# Design review: a nanobody against a Pirellulaceae HPt domain-containing protein

Target sequence: MIKSKQLIPRFAEAISRLGGDEGLLREMAAITSADLPEVINETDQALCAGKSDQAASGLHKLKGMLSTFETGGATIEIEEMLSFARHREVAKAKTKFDHHRSEIDELVAEIALIATESFCGSGFQPALPIRFRKP

Starting nanobody: QVQLVESGGGSVQAGGSLRLSCAASGVTGTIIAMGWFRQAPGKQREFVAAITVALGTTYYADSVKGRFTITRDNAKNTMYLQMDSLKPEDTAVYYCNAIIIYPDPTLEVYWGQGTQVTVSS

The predicted pose of the binder on its target:
């Protein structure tokens, strides 16, 4: 049974850290959504290739980006992956990354949904697809 | 070319039910979430419901919680919104959306054309 959840309250802790500013959270979600696909792809590639330094760099970036939105759950698991990569245990980091990949993907989708809500809440009415990208 | 097509809109009396569908075609990337938004005359477009693909988590606006149910059929790239206990306040154009990730790598949001839902007293 899938429990129903409210989208904004899902990030209540993040909103509290931002002083209750839901608008700021949504702006950060749009920025993060522009960068997340590349960071995840680069991190996965480095893990697959056994490149400890590059994997650690990618995992550090990933943790930093996601920690804006969630300080437990997936970000705790990424911290452990980062520890493995820094100790040159890249295979363990890869195994853990793959094990938690669905949780990471879930958080990416949730962040993108918040960003999408921001476009609608600002009165923006796109006639064409919106791409999340850096300015 | 990605196209999202809504169907199932129409007119119904208060307390009635409608089922909206959103069919996605031309998808070459990976859908990671789908959702419903609505826009009433003179109002901003607002969130109604969403579903994630990875874990299948559902989200609802407070105003529809307990009355609307979102589901997705993975095999058909089709999302549904079952709307029960409809109220005049639910009158709006309903838009579906999909969030798609591509290998190059980018995230894009696509919108349907909208379907009218009218709830009479």
């Amino acid at each position: 049974m899938i429990k129903s959840k409210q989208l904004i309250p899902r990030f209540a802790e993040a909103i509290s850290r931002l002083g209750g500013d839901e608008g700021l959270l949504r702006e950060m979600a749009a920025i993060t959504s522009a960068d997340l696909p590349e960071v995840i792809n680069e991190t996965d590639q480095a893990l697959c290739a056994g490149k400890s330094d590059q994997a650690a760099s990618g995992l550090h970036k990933l943790k930093g980006m996601l920690s804006t939105f969630e300080t437990g759950g997936a970000t705790i698991e990424i911290e452990e992956m980062l520890s493995f990569a820094r100790h040159r245990e890249v295979a363990k980091a890869k195994t853990k990354f793959d094990h938690h990949r669905s949780e990471i993907d879930e958080l990416v989708a949730e962040i993108a949904l918040i960003a999408t809500e921001s476009f609608c809440g600002s009165g923006f009415q796109p006639a064409l697809p919106i791409r999340f990208r850096k300015p | 070319q990605v196209q999202l097509v809504e169907s199932g809109g129409g007119s119904v009396q208060a307390g009635g039910s409608l089922r909206l569908s959103c069919a996605a075609s031309g998808v070459t990337g990976t859908i990671i979430a789908m959702g419903w938004f609505r826009q009433a005359p003179g109002k901003q477009r607002e969130f109604v419901a969403a579903i994630t693909v990875a874990l299948g988590t559902t989200y609802y606006a407070d105003s529809v919680k307990g009355r609307f149910t979102i589901t997705r059929d993975n095999a058909k790239n089709t999302m549904y919104l079952q709307m029960d206990s409809l109220k005049p306040e639910d009158t709006a154009v309903y838009y579906c959306n999909a969030i798609i990730i591509y290998p190059d790598p980018t995230l894009e949001v696509y919108w349907g054309q909208g379907t009218q839902v009218t709830v009479s007293s």

The site on this HPt domain-containing protein combines a helical surface with a loop. The nanobody's CDR2 meets target Glu106 and Glu110, its framework covers target Thr116 to Cys120, and CDR3 pairs with the target loop backbone at Ile130 and Phe132. Numbering is sequential along each chain, with no antibody scheme. All structures and binding changes here are computed predictions, not measurements.

## 1. T106E+E108M

The modelled interface after T106E+E108M is less stable than the starting one. In CDR3, Met108 gives up a salt bridge to target Arg131 and lies along target Pro129 to Arg131, while the new glutamate bridges to that arginine instead. These contacts do not explain the decline, and the start remains the working design.

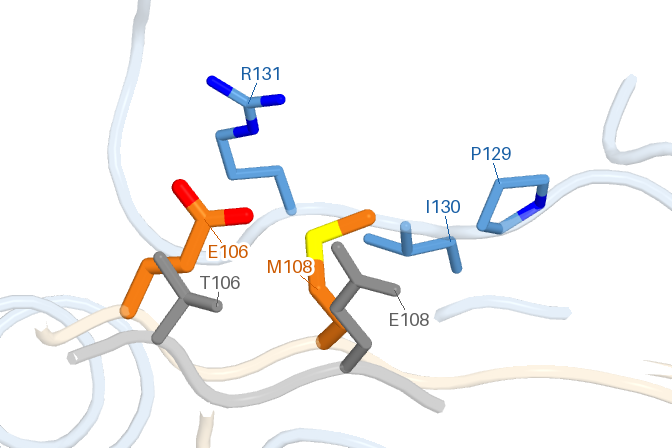
T106E+E108M near target Pro129, Ile130 and Arg131, with old side chains gray, new ones orange and target residues blue. Here and below, any dashes link polar atoms that lie close in one sampled model; some don't hold up in repeat predictions, and the text doesn't count them.

## 2. T106S

Predicted affinity with T106S is essentially unaltered. Without threonine's methyl group, this CDR3 residue leaves target Arg131 and only grazes target Pro37 and Arg133, suggesting that the original packing contributes little. Thr106 stays.

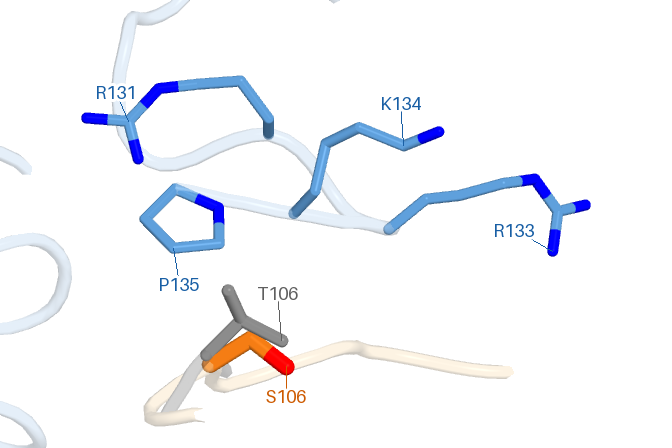
T106S beside target Arg131, Arg133, Lys134 and Pro135.

## 3. T52H

Computed affinity after T52H is sharply reduced. Thr52 in CDR2 hydrogen-bonds to target Glu106 and fits against target Ala109. The mutant cannot be placed reliably, so it is only an inference that an imidazole ring is too bulky this close to the helix.

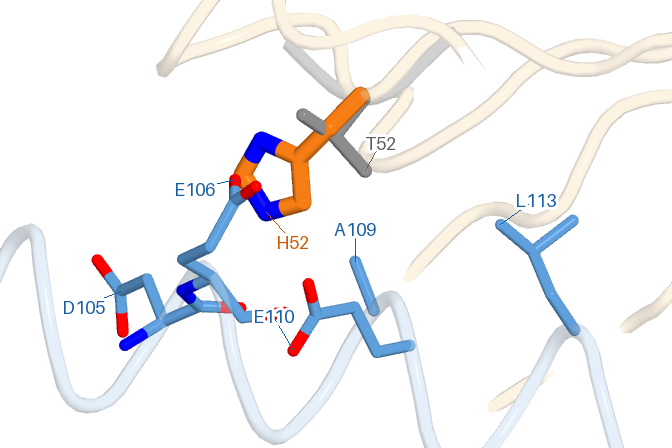
T52H laid onto the earlier design's pose, near target Asp105, Glu106 and Ala109.

## 4. I32V+T58V

Compared with the working design, I32V+T58V produces looser predicted binding. The shorter Val32 in CDR1 still reaches target Ala109, whereas CDR2 position 58 loses its backbone hydrogen bond to target Lys5 and makes no lasting contact. Valine has the same backbone groups, so a local shift is plausible, but either substitution could be responsible.

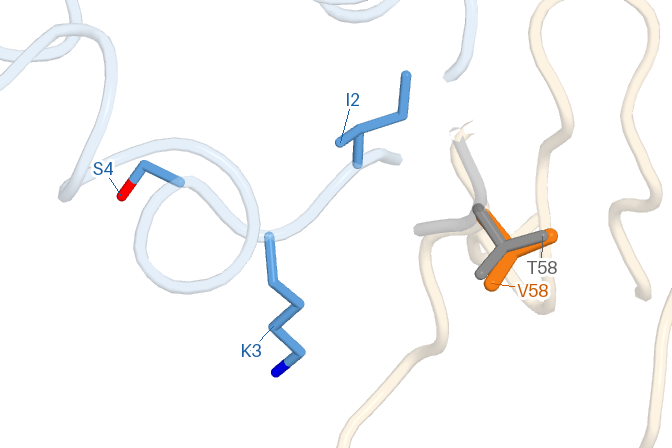
T58V near target Ile2, Lys3 and Ser4.

## 5. T52Q

In the model, T52Q leaves the nanobody much worse at binding, with no dependable pose to inspect. Glutamine can donate hydrogen bonds, but like histidine it is larger than threonine. The space beside target Glu106 and Ala109 probably suits a short hydroxyl-bearing side chain.

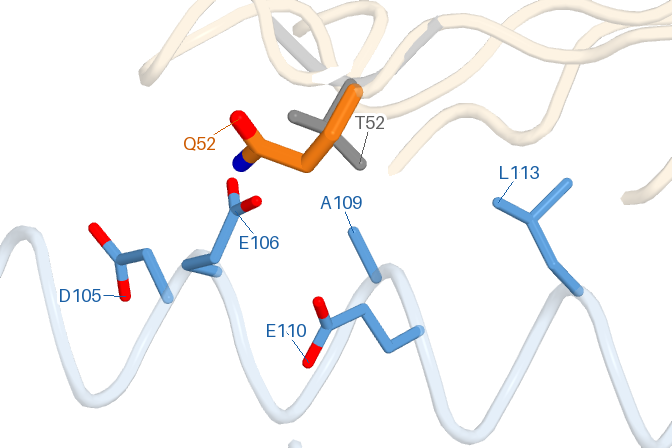
T52Q overlaid on the earlier design's pose, beside target Glu106, Ala109 and Glu110.

## 6. Y59M+I99V

The Y59M+I99V change is predicted to hurt badly. In the working design, CDR2 Tyr59 hydrogen-bonds to target Glu110 and rests on target Lys5 to Leu7, while CDR3 Ile99 covers target Ala112 and Leu113. The mutant sheds a ring, a hydroxyl and some nonpolar bulk, but its pose is uncertain and the two substitutions' effects cannot be separated.

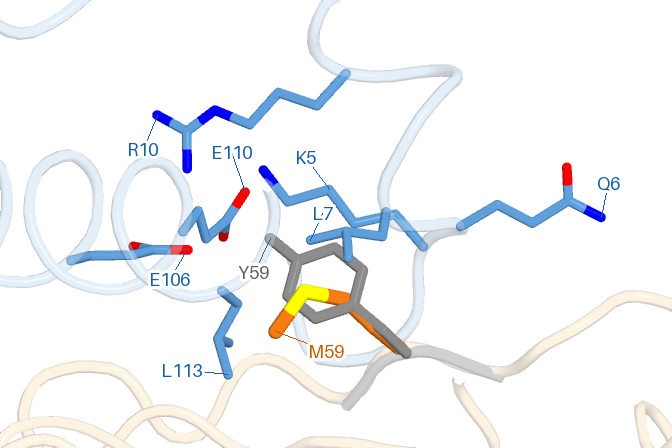
Y59M among target Lys5, Gln6, Leu7 and Glu110.

## 7. L107M+Y110H

The computed interface after L107M+Y110H is more stable. In CDR3, Met107 keeps leucine's contacts with target Ser33, Pro37 and Phe132, including the backbone bond to Phe132, and adds target Ala112. His110 meets target Pro129 as tyrosine does, and binder Val109 gains target Thr116 and Phe119. Flexible methionine may fill this largely nonpolar recess better, though neither substitution is tested alone. Both enter the working design.

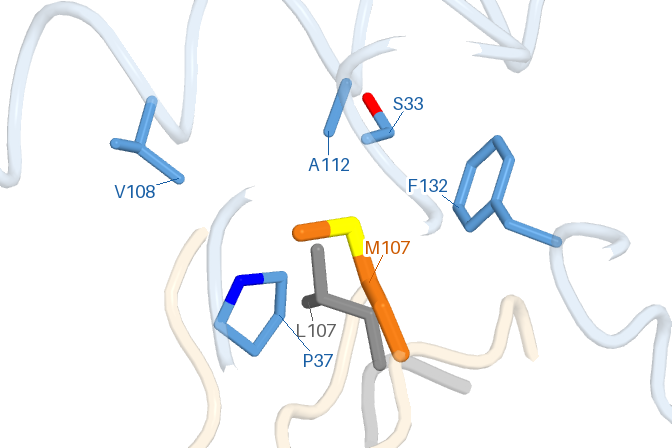
L107M among target Ser33, Pro37, Ala112 and Phe132.

## 8. Y59K+V109F

Predicted affinity with Y59K+V109F is severely compromised. Binder Lys59 replaces tyrosine's hydrogen bond to target Glu110 with a salt bridge, and CDR3 Phe109 adds packing against target Ala112 and Ile130. However, binder Met107 loses its packing with target Phe132, as does binder Arg45 with target Phe124. The new ring may crowd its neighbours, or charge may be a poor substitute for tyrosine.

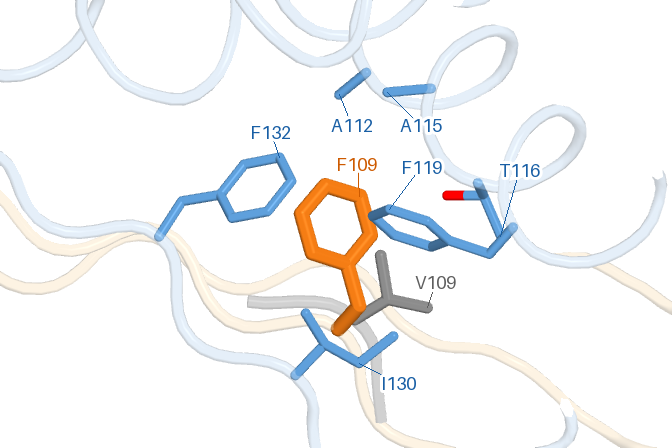
V109F among target Ala112, Thr116, Phe119, Ile130 and Phe132.

## 9. A54Y+Y59N

Expected affinity after A54Y+Y59N is greatly reduced. Both lie in CDR2, where small Ala54 sits against target Asp105 and Glu106, and Tyr59 reaches target Glu110. No trustworthy pose emerges; tyrosine could be too large at 54, asparagine too short at 59, or both.

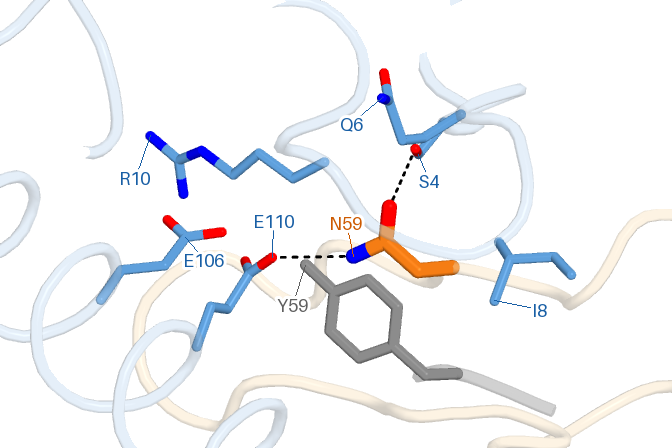
Y59N near target Gln6, Arg10, Glu106 and Glu110.

## 10. L55K

Against the working design, L55K produces tighter modelled binding. This CDR2 residue keeps its backbone hydrogen bond to target Glu106 and now also touches target Glu103, although binder Val109 loses target Phe119. A positive side chain likely suits this acidic stretch of helix better than leucine. L55K is carried forward.

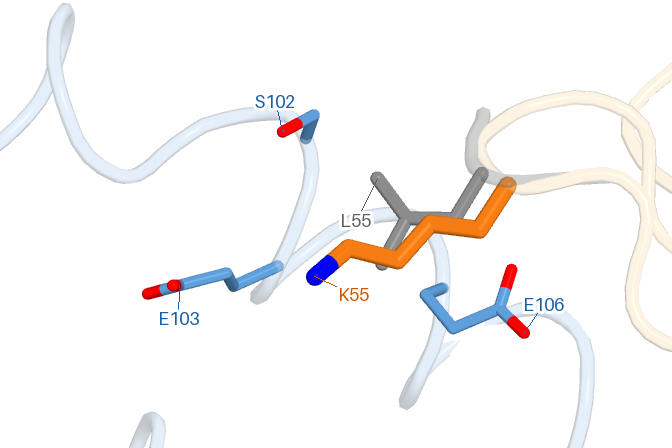
L55K beside target Ser102, Glu103 and Glu106.

## 11. I32R+T57L

In the model, I32R+T57L makes the nanobody a far poorer binder. CDR1 Arg32 trades contact with target Ala109 for a salt bridge to target Asp105, while CDR2 Leu57 lacks the hydroxyl that bonds to target Glu106. Binder Phe37, Thr52 and Ala54 also lose some packing along the helix. The new bridge apparently cannot offset these combined losses.

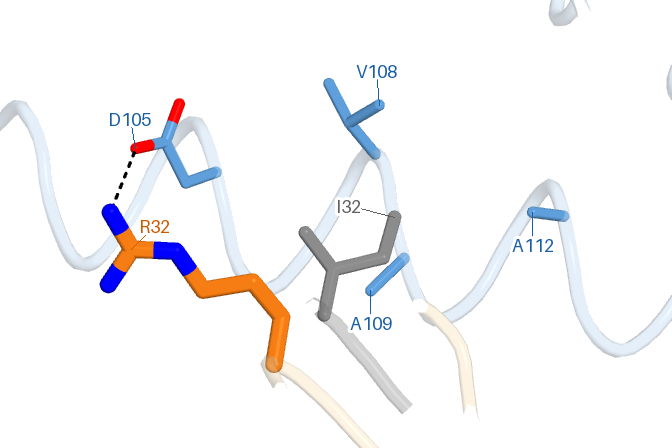
I32R beside target Asp105, Val108, Ala109 and Ala112.

## 12. M107N

The M107N change is computed to hurt greatly. Binder Asn107 keeps the contacts with target Phe132 and hydrogen-bonds to the backbone of target Ser33, but methionine's packing against target Ser33, Pro37 and Ala112 disappears. A short polar amide probably underfills the recess and is costly to remove from water.

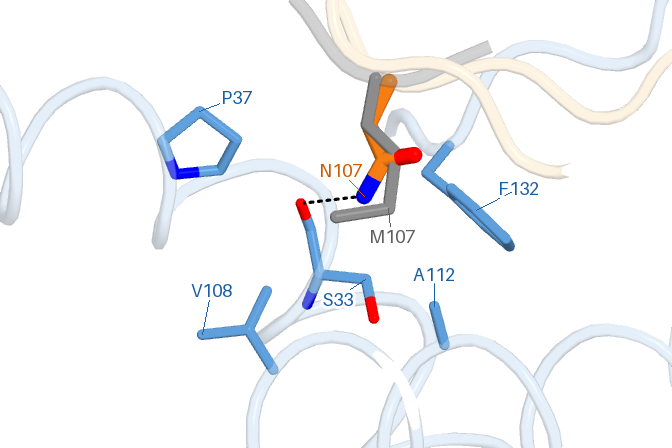
M107N among target Ser33, Pro37, Ala112 and Phe132.

## 13. E108H

The interface after E108H is predicted to be more stable. CDR3 His108 still lies against target Arg131, but without glutamate's salt bridge, which therefore seems dispensable. Imidazole can stack with arginine, though the contacts alone do not explain the gain. E108H joins the working design.

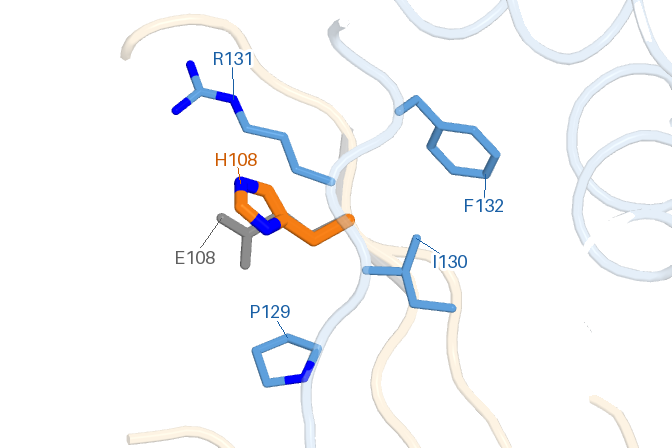
E108H alongside target Pro129, Ile130, Arg131 and Phe132.

## 14. Y59I

Modelled affinity with Y59I is heavily compromised. Binder Ile59 still touches target Leu7 but loses both packing and hydrogen bonding with target Glu110, and binder Ala54 and Thr106 lose their contacts too. This mutant isolates position 59 and suggests that nonpolar bulk cannot replace tyrosine's ring and hydroxyl.

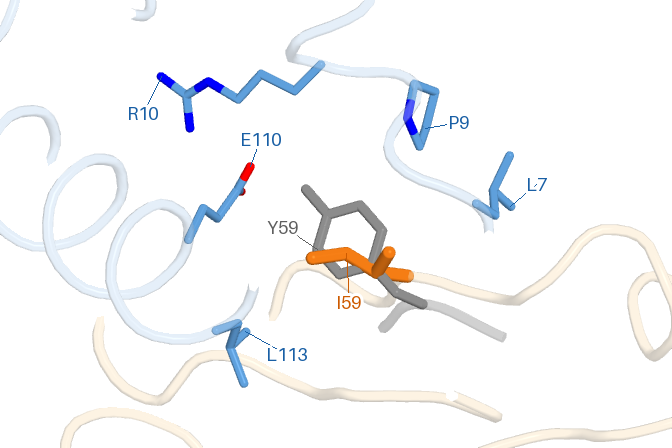
Y59I near target Leu7, Arg10, Glu110 and Leu113.

## 15. T57A+T106Y

Computed affinity after T57A+T106Y falls steeply. CDR2 Ala57 loses the hydrogen bond to target Glu106, and CDR3 Tyr106 merely brushes target Pro37 and Arg131, where threonine packs against the arginine. Both mutants lacking the Thr57 hydroxyl fare badly, which implicates that bond, although each carries a second substitution.

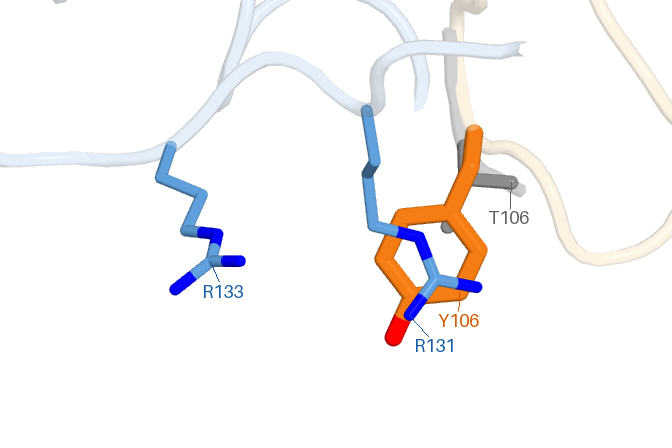
T106Y beside target Arg131 and Arg133.

## 16. N97T

N97T produces predicted binding roughly equivalent to the working design's. At the base of CDR3, Asn97 only skims target Thr116, and threonine makes no persistent contact. Binder Thr58 and Tyr59 pick up contacts around target Lys5 without evident benefit. Asn97 stays.

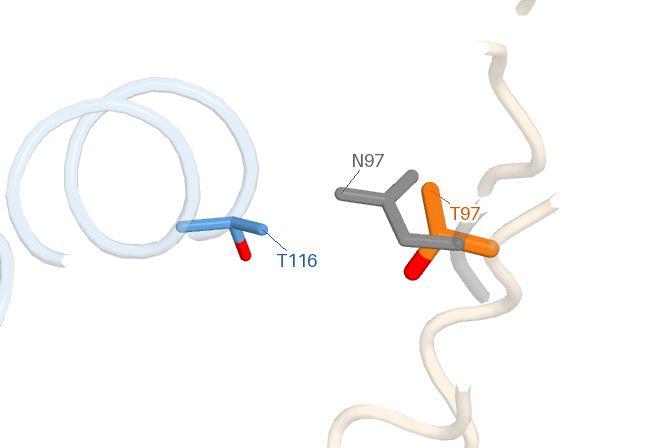
N97T near target Thr116.

## The final design and what the target favors

The best design carries L55K+L107M+E108H+Y110H. It is predicted to bind far better than the start, with a confidently modelled interface in which binder Lys55 forms a salt bridge to target Glu103.

Final nanobody: QVQLVESGGGSVQAGGSLRLSCAASGVTGTIIAMGWFRQAPGKQREFVAAITVAKGTTYYADSVKGRFTITRDNAKNTMYLQMDSLKPEDTAVYYCNAIIIYPDPTMHVHWGQGTQVTVSS

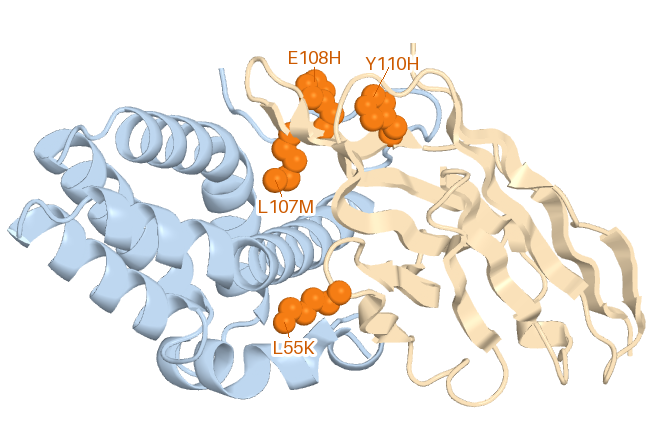
The final complex, with the target pale blue, the binder pale orange and side chains that differ from the start as orange spheres.

Along the target's acidic helix, the predictions favor well-fitted hydrogen-bond donors in CDR2: Thr52 for target Glu106, Tyr59 for target Glu110 and, less certainly, Thr57. They also favor lysine at binder position 55, facing target Glu103.

In CDR3, they favor a long nonpolar side chain at 107, between target Pro37, Ala112 and Phe132, and histidine over glutamate at 108. The separate value of binder His110 is unknown. Binder residues 107 and 109 supply backbone pairing with the target loop, while framework Phe37 and Trp111, never varied, cover target Thr116 and Cys120.

The predictions argue against enlarging binder Thr52, replacing Tyr59 or putting a short polar residue at 107, and against giving up existing packing or hydrogen bonds merely to gain a salt bridge.